Engineer: One lysine stands out at this site on the ribonuclease P protein component from Roseivirga, because a glutamate, an aspartate and a tyrosine of our 64-residue minibinder all converge on it.

The target sequence is: MTEVRADIYRNTFPKTERLYKKKLIQELFDKGSSFYLYPFKVIYFDTKEESVPNQVLFSVSKRKFKTAVARNRIKRQLREGYRLNKRLAGTSGYLIAFIYTADKQQESRMIHKKMVKALQKLAQLHA

The starting binder is: MKPFVVRAFTLEGNLLSAERLKTLRLAKRDAAYVSNMFIEDGDKFRIVITDERTGEIKYRYIHQ

The predicted pose of the binder on its target:
């Protein structure tokens, strides 16, 4: 495997990093801390299980974005921004929700820039 | 338990960031961190720290 392929491979978003289990989602929203950084509200919770990866979900309002197509486009932008930059969080075993709060779909460049900033803030909060 | 709220706004009044902190010292540290973030991006902004228990404004900063 070339270094280029290794870099591409490491920028994946496998199922083990996806937060979908109801009990874990409840725990995140019941016990998590939060901060706001436009266009995201970020909710996070340290499970203390350092041997497992972070588990992340992305939420887009059905009230603000009426069609599944529109919501899925925004979720894809959030997911791509996370996937490419997830190492910046510097954590393991966290549950994280990125809640999109803007009223319109934003450009991917802006979403990715803000995702970098949000992940860097998570790293700072962990330290 | 986290009574100090750090909020950053655009000069037009739109919320850019917000976080709750346990102490004024931590809130001022957060304000410095997010200020540097917005300065790096070339943004104009205003930061306010409030003590939610009393409604007092403990810190104001504006970057034009």
């Amino acid at each position: 495997m070339t270094e280029v392929r290794a870099d591409i491979y490491r920028n994946t978003f496998p199922k083990t990093e996806r937060l979908y289990k109801k009990k874990l989602i409840q725990e995140l929203f019941d016990k998590g801390s939060s901060f706001y950084l436009y266009p995201f509200k970020v909710i996070y919770f340290d499970t203390k299980e350092e041997s497992v990866p972070n588990q992340v979900l992305f939420s887009v309002s059905k009230r603000k974005f009426k069609t599944a197509v529109a919501r899925n486009r925004i979720k894809r932008q959030l997911r791509e921004g996370y996937r490419l930059n997830k190492r910046l969080a510097g954590t393991s075993g966290y549950l994280i929700a990125f809640i999109y709060t803007a009223d319109k779909q934003q450009e991917s460049r802006m979403i990715h820039k803000k995702m970098v900033k949000a992940l860097q803030k998570l790293a700072q909060l962990h330290a | 338990m986290k009574p100090f709220v750090v909020r950053a706004f655009t000069l037009e009044g739109n919320l850019l960031s917000a976080e709750r902190l346990k102490t004024l010292r931590l809130a001022k540290r957060d304000a410095a961190y997010v200020s540097n973030m917005f300065i790096e991006d070339g943004d104009k902004f205003r930061i306010v720290i409030t003590d939610e228990r009393t409604g007092e404004i403990k810190y104001r900063y504006i970057h034009q």

How do the two fit together?

Analyst: Every structure and binding effect here is a computed prediction, with no laboratory measurement behind it. Your lysine is the target's Lys121. The binder's second strand pairs with the backbone of target Tyr36 and Tyr38, while its helix meets target Leu37 and the helix bearing Lys113, Lys117 and Lys121. Each round compares one mutation with the best design so far, the reference.

Engineer: What does A18F do?

Analyst: It gives a large predicted loss. Binder Ala18, on the second strand, forms a backbone hydrogen bond with target Tyr36. With phenylalanine, no reliable complex emerges, perhaps because the ring crowds the paired strands.

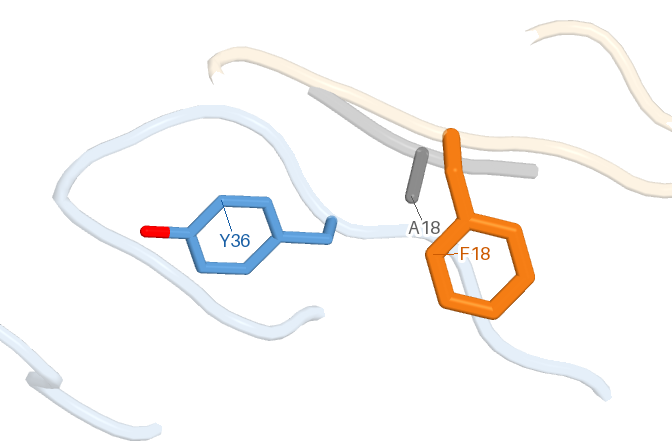
A18F beside target Tyr36, with the old side chain in gray, the new one in orange and the target in blue. These views use one predicted model apiece and draw its polar contacts as dashes; a bond that most other predictions lack is treated as absent in the text.

Engineer: And D41G, in the binder's helix?

Analyst: That is predicted to be strongly deleterious. Asp41 rests against target Lys113 and forms a salt bridge with Lys117. Glycine leaves the docking uncertain, plausibly because it removes the charge and loosens the helix.

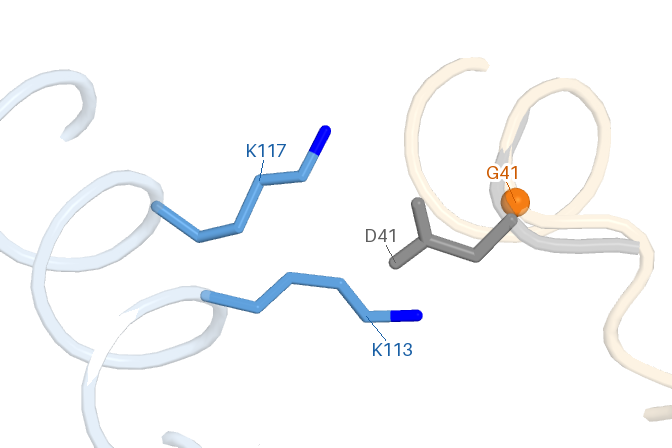
D41G superimposed on the reference pose, with target Lys113 and Lys117.

Engineer: What about M37A, a turn earlier?

Analyst: Another large predicted loss. Binder Met37 lies against target Leu37 and Lys117, and the alanine variant has no dependable placement. A methyl group is probably too short to fill that space.

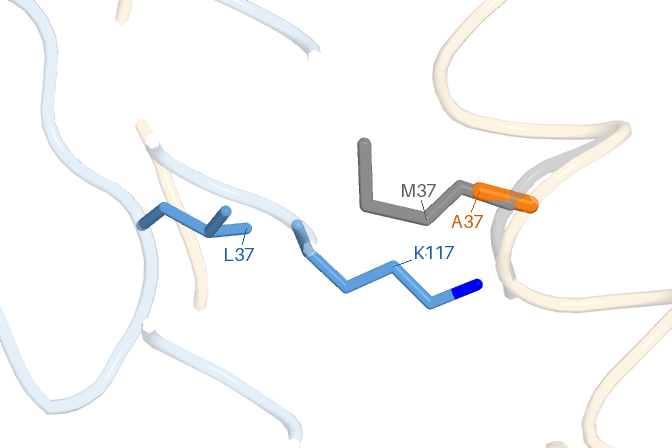
M37A overlaid on the reference pose, with target Leu37 and Lys117.

Engineer: How does Y33R fare?

Analyst: It is predicted to be highly deleterious. Tyr33, on the binder's helix, leans on target Lys121 and Gln124. Arginine yields no convincing arrangement, possibly because it replaces a flat ring with a positive charge beside a lysine.

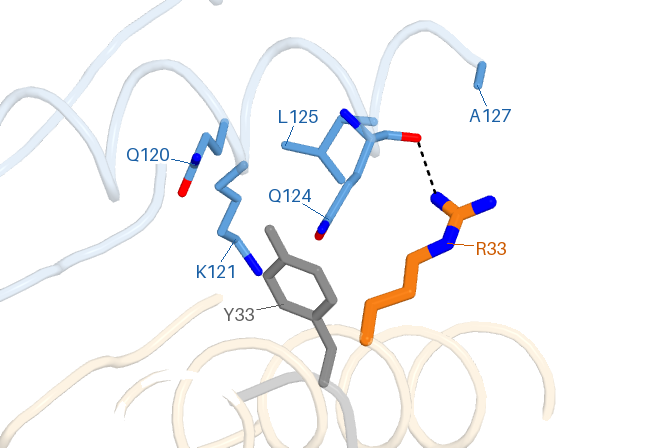
Y33R among target Gln120, Lys121, Gln124 and Leu125.

Engineer: What happens with M37Y?

Analyst: The predicted loss is large. Binder methionine fits against target Leu37 and Lys117, but with tyrosine the binder cannot be placed with confidence. Since alanine also does badly, shape and flexibility seem to matter along with size.

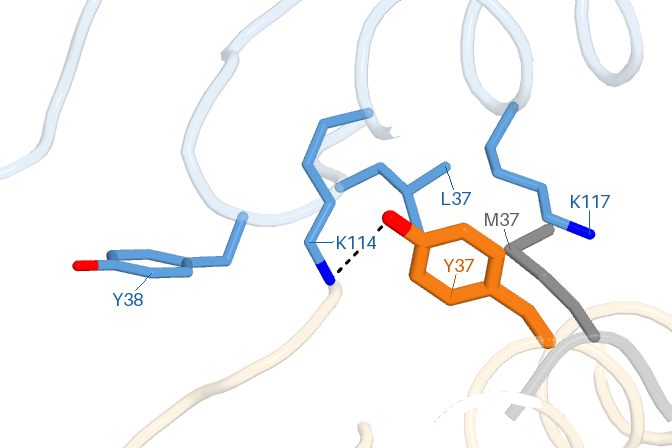
M37Y near target Leu37, Tyr38, Lys114 and Lys117.

Engineer: And L16M, on the second strand?

Analyst: A large predicted gain, so this variant becomes the reference. Leucine and methionine make the same backbone hydrogen bond with target Tyr38, and the contacts therefore leave the improvement unexplained.

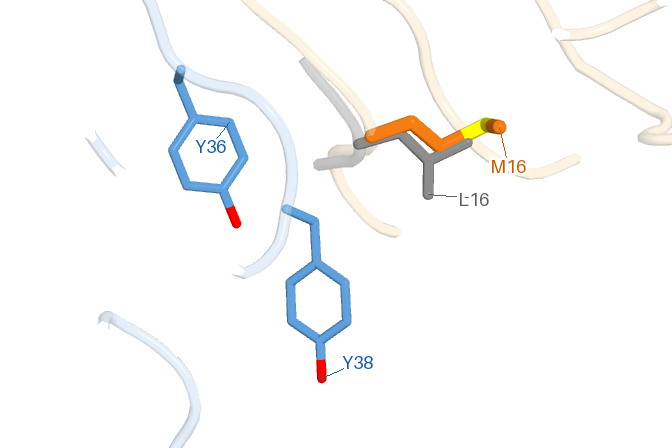
L16M alongside target Tyr36 and Tyr38.

Engineer: What comes of E40K, in the helix?

Analyst: It is predicted to be deleterious. Binder Glu40 forms a salt bridge with target Lys117, whereas lysine keeps no lasting contact with the target. Reversing the charge likely turns attraction into repulsion.

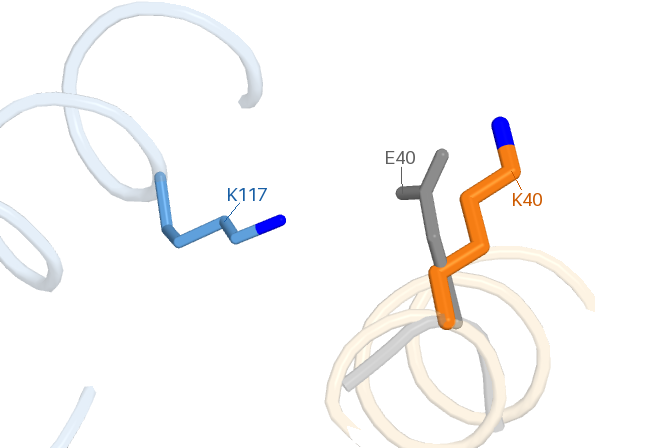
E40K with target Lys117.

Engineer: How about D41W?

Analyst: That round brings a large predicted loss. Tryptophan cannot reproduce the aspartate's salt bridge to target Lys117, and the binding mode becomes unclear. Both tiny and bulky replacements suffer, which points to the missing negative charge.

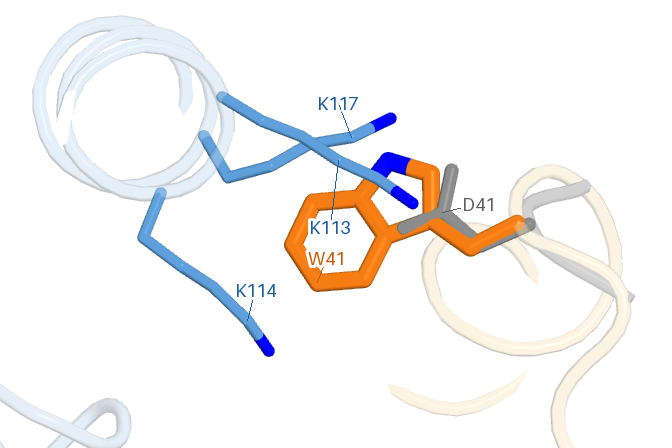
D41W placed on the reference pose, with target Lys113, Lys114 and Lys117.

Engineer: What does M37E do?

Analyst: It is predicted to be strongly deleterious. Glutamate might in principle pair with target Lys117, yet no trustworthy complex appears. The methionine also covers target Leu37, and burying a charge against that hydrophobic side chain is probably costly.

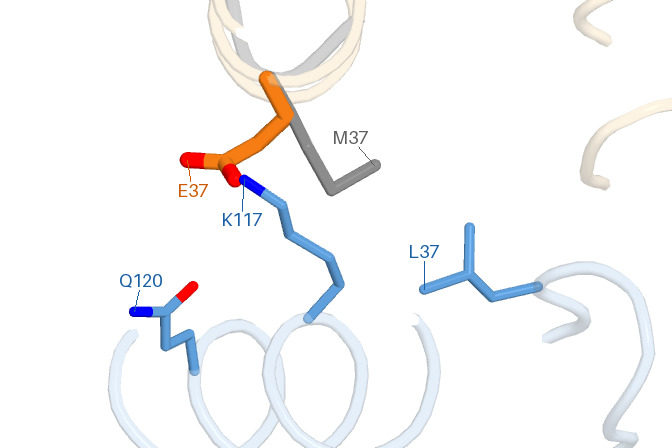
M37E superimposed on the reference pose, with target Leu37, Lys117 and Gln120.

Engineer: And E19Q, on the second strand?

Analyst: This one is predicted to be beneficial, and it joins L16M in the reference. Binder Glu19 sits against target Phe35 and forms a salt bridge with Lys121. Gln19 keeps the Phe35 contact, hydrogen-bonds to that lysine and also reaches target Leu125. A neutral amide may suit these partly hydrophobic surroundings better than a carboxylate.

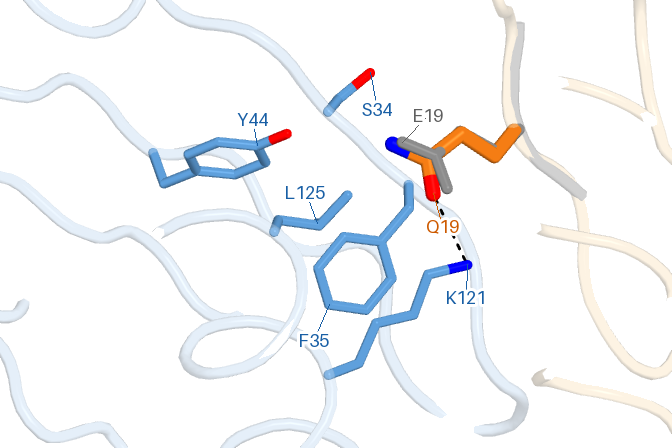
E19Q amid target Ser34, Phe35, Tyr44, Lys121 and Leu125.

Engineer: What is the result for Y33H?

Analyst: A large predicted loss. Histidine still meets target Gln124 but gives up the tyrosine's packing against Lys121, and binder Gln19 loses its hydrogen bond to that lysine too. The larger ring may hold the lysine in position for its other partners.

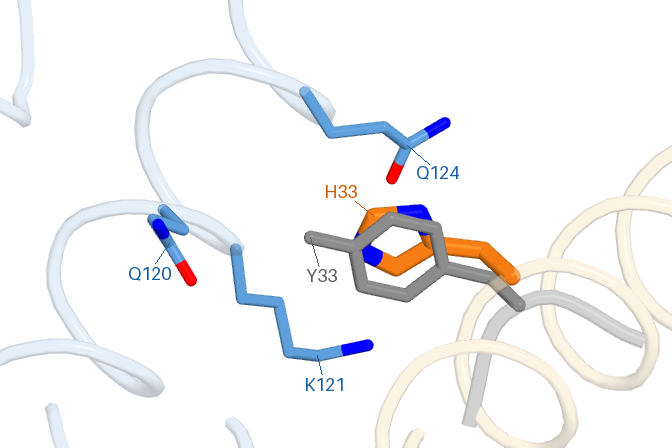
Y33H beside target Gln120, Lys121 and Gln124.

Engineer: How does R29K compare?

Analyst: It is predicted to be neutral, so the reference keeps Arg29. At this position in the binder's helix, either side chain only grazes target Gln124, so swapping one positive residue for another presumably changes little.

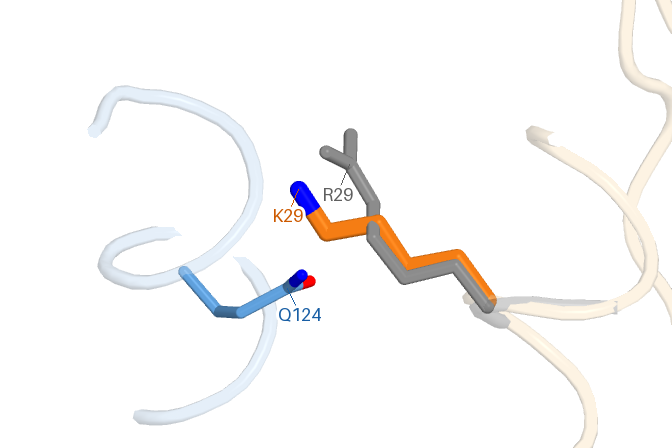
R29K near target Gln124.

Engineer: What about L21F, on the second strand?

Analyst: There is a predicted gain, and the mutation is carried forward with L16M/E19Q. Binder Leu21 has no persistent target contact, and Phe21 merely brushes target Leu125. Elsewhere, binder Gln19 now nestles against target Ser34, and binder Tyr33 hydrogen-bonds to the backbone of target Gln120. The benefit may be indirect, through a small settling of the interface.

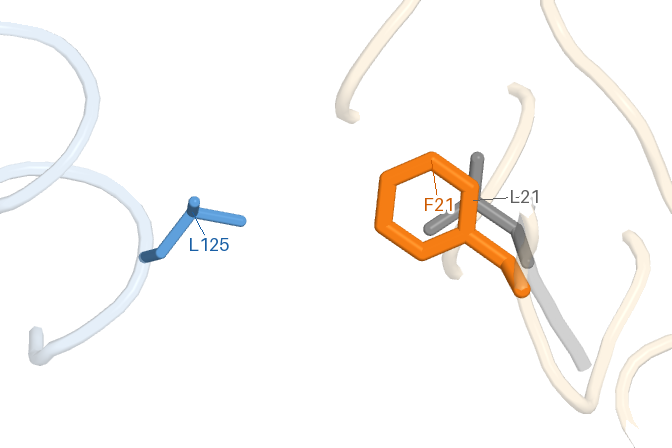
L21F with target Leu125.

Engineer: And D41W on this reference?

Analyst: Again the predicted loss is large. Aspartate engages target Lys113 and Lys117, while tryptophan leaves the complex unresolved. The strand mutations apparently cannot make up for losing this acid.

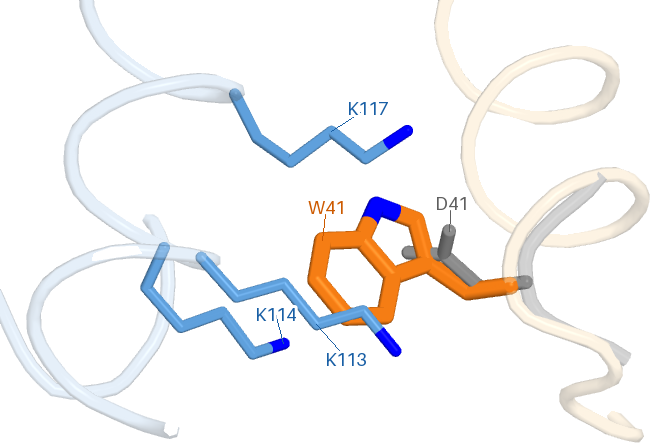
D41W overlaid on the updated reference's pose, with target Lys113, Lys114 and Lys117.

Engineer: What happens with S17F?

Analyst: It is predicted to be severely deleterious. Binder Ser17 tucks against target Leu37, between the two binder residues that make the backbone pairing. Phenylalanine gives no credible docking, suggesting too little room for a ring, as at the neighboring alanine.

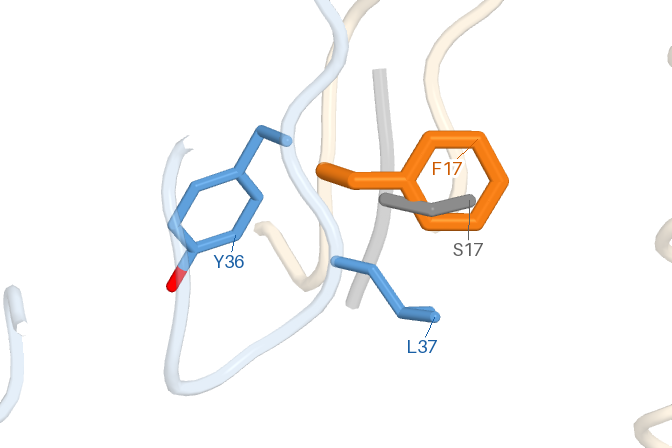
S17F placed on the reference pose, with target Tyr36 and Leu37.

Engineer: How does Y33Q fare?

Analyst: It gives a predicted loss. Glutamine stays against target Gln124 but lacks the tyrosine's packing with Lys121 and its hydrogen bond to the Gln120 backbone. Together with arginine and histidine, this suggests that the position benefits from tyrosine's combination of ring, reach and hydroxyl.

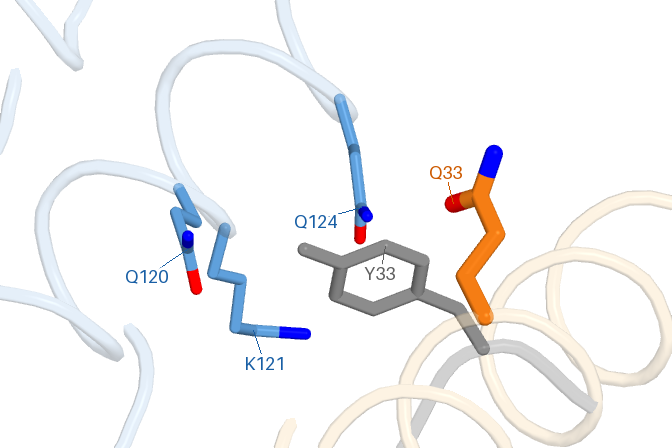
Y33Q next to target Gln120, Lys121 and Gln124.

Engineer: Which variant ranks highest overall?

Analyst: L16M/E19Q/L21F, with a large predicted gain over the start and a confidently modelled interface.

Its sequence is: MKPFVVRAFTLEGNLMSAQRFKTLRLAKRDAAYVSNMFIEDGDKFRIVITDERTGEIKYRYIHQ

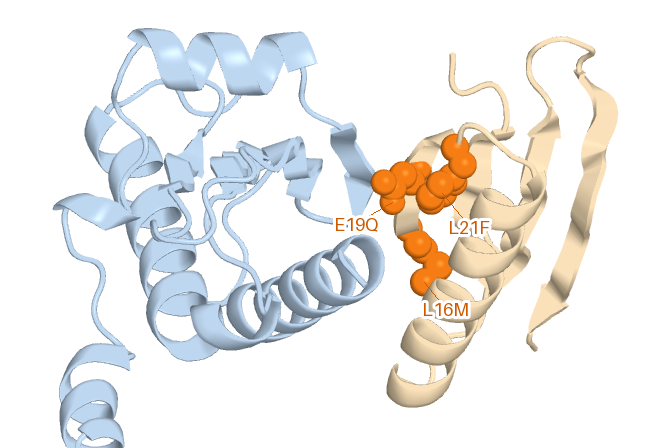
The whole final complex, with the target in pale blue, the binder in pale orange and the L16M/E19Q/L21F side chains as orange spheres.

Engineer: So what does this target want from a binder?

Analyst: The predictions favor a strand that pairs through binder positions 16 and 18 with the backbone of target Tyr38 and Tyr36. They prefer methionine to leucine at 16, and small side chains at 17 and 18. At 19 they favor glutamine, which in the final model hydrogen-bonds to target Tyr44, Lys121 and the Ser34 backbone while lying against Phe35 and Leu125. Phenylalanine is preferred to leucine at binder position 21, on the fringe.

On the binder's helix, they favor Tyr33 against target Gln120, Lys121 and Gln124, flexible, hydrophobic Met37 against target Leu37 and Lys117, and acidic Asp41 by target Lys113 and Lys117. Binder Asp30 pairs with target Lys121 and binder Phe38 touches target Leu37, though no round varies them.

The predictions argue against bulky rings at binder positions 17, 18, 37 and 41, against shrinking or charging Met37, and against removing the acid at 41. They also disfavor positive side chains at 33 or 40, where the binder faces the target's lysines.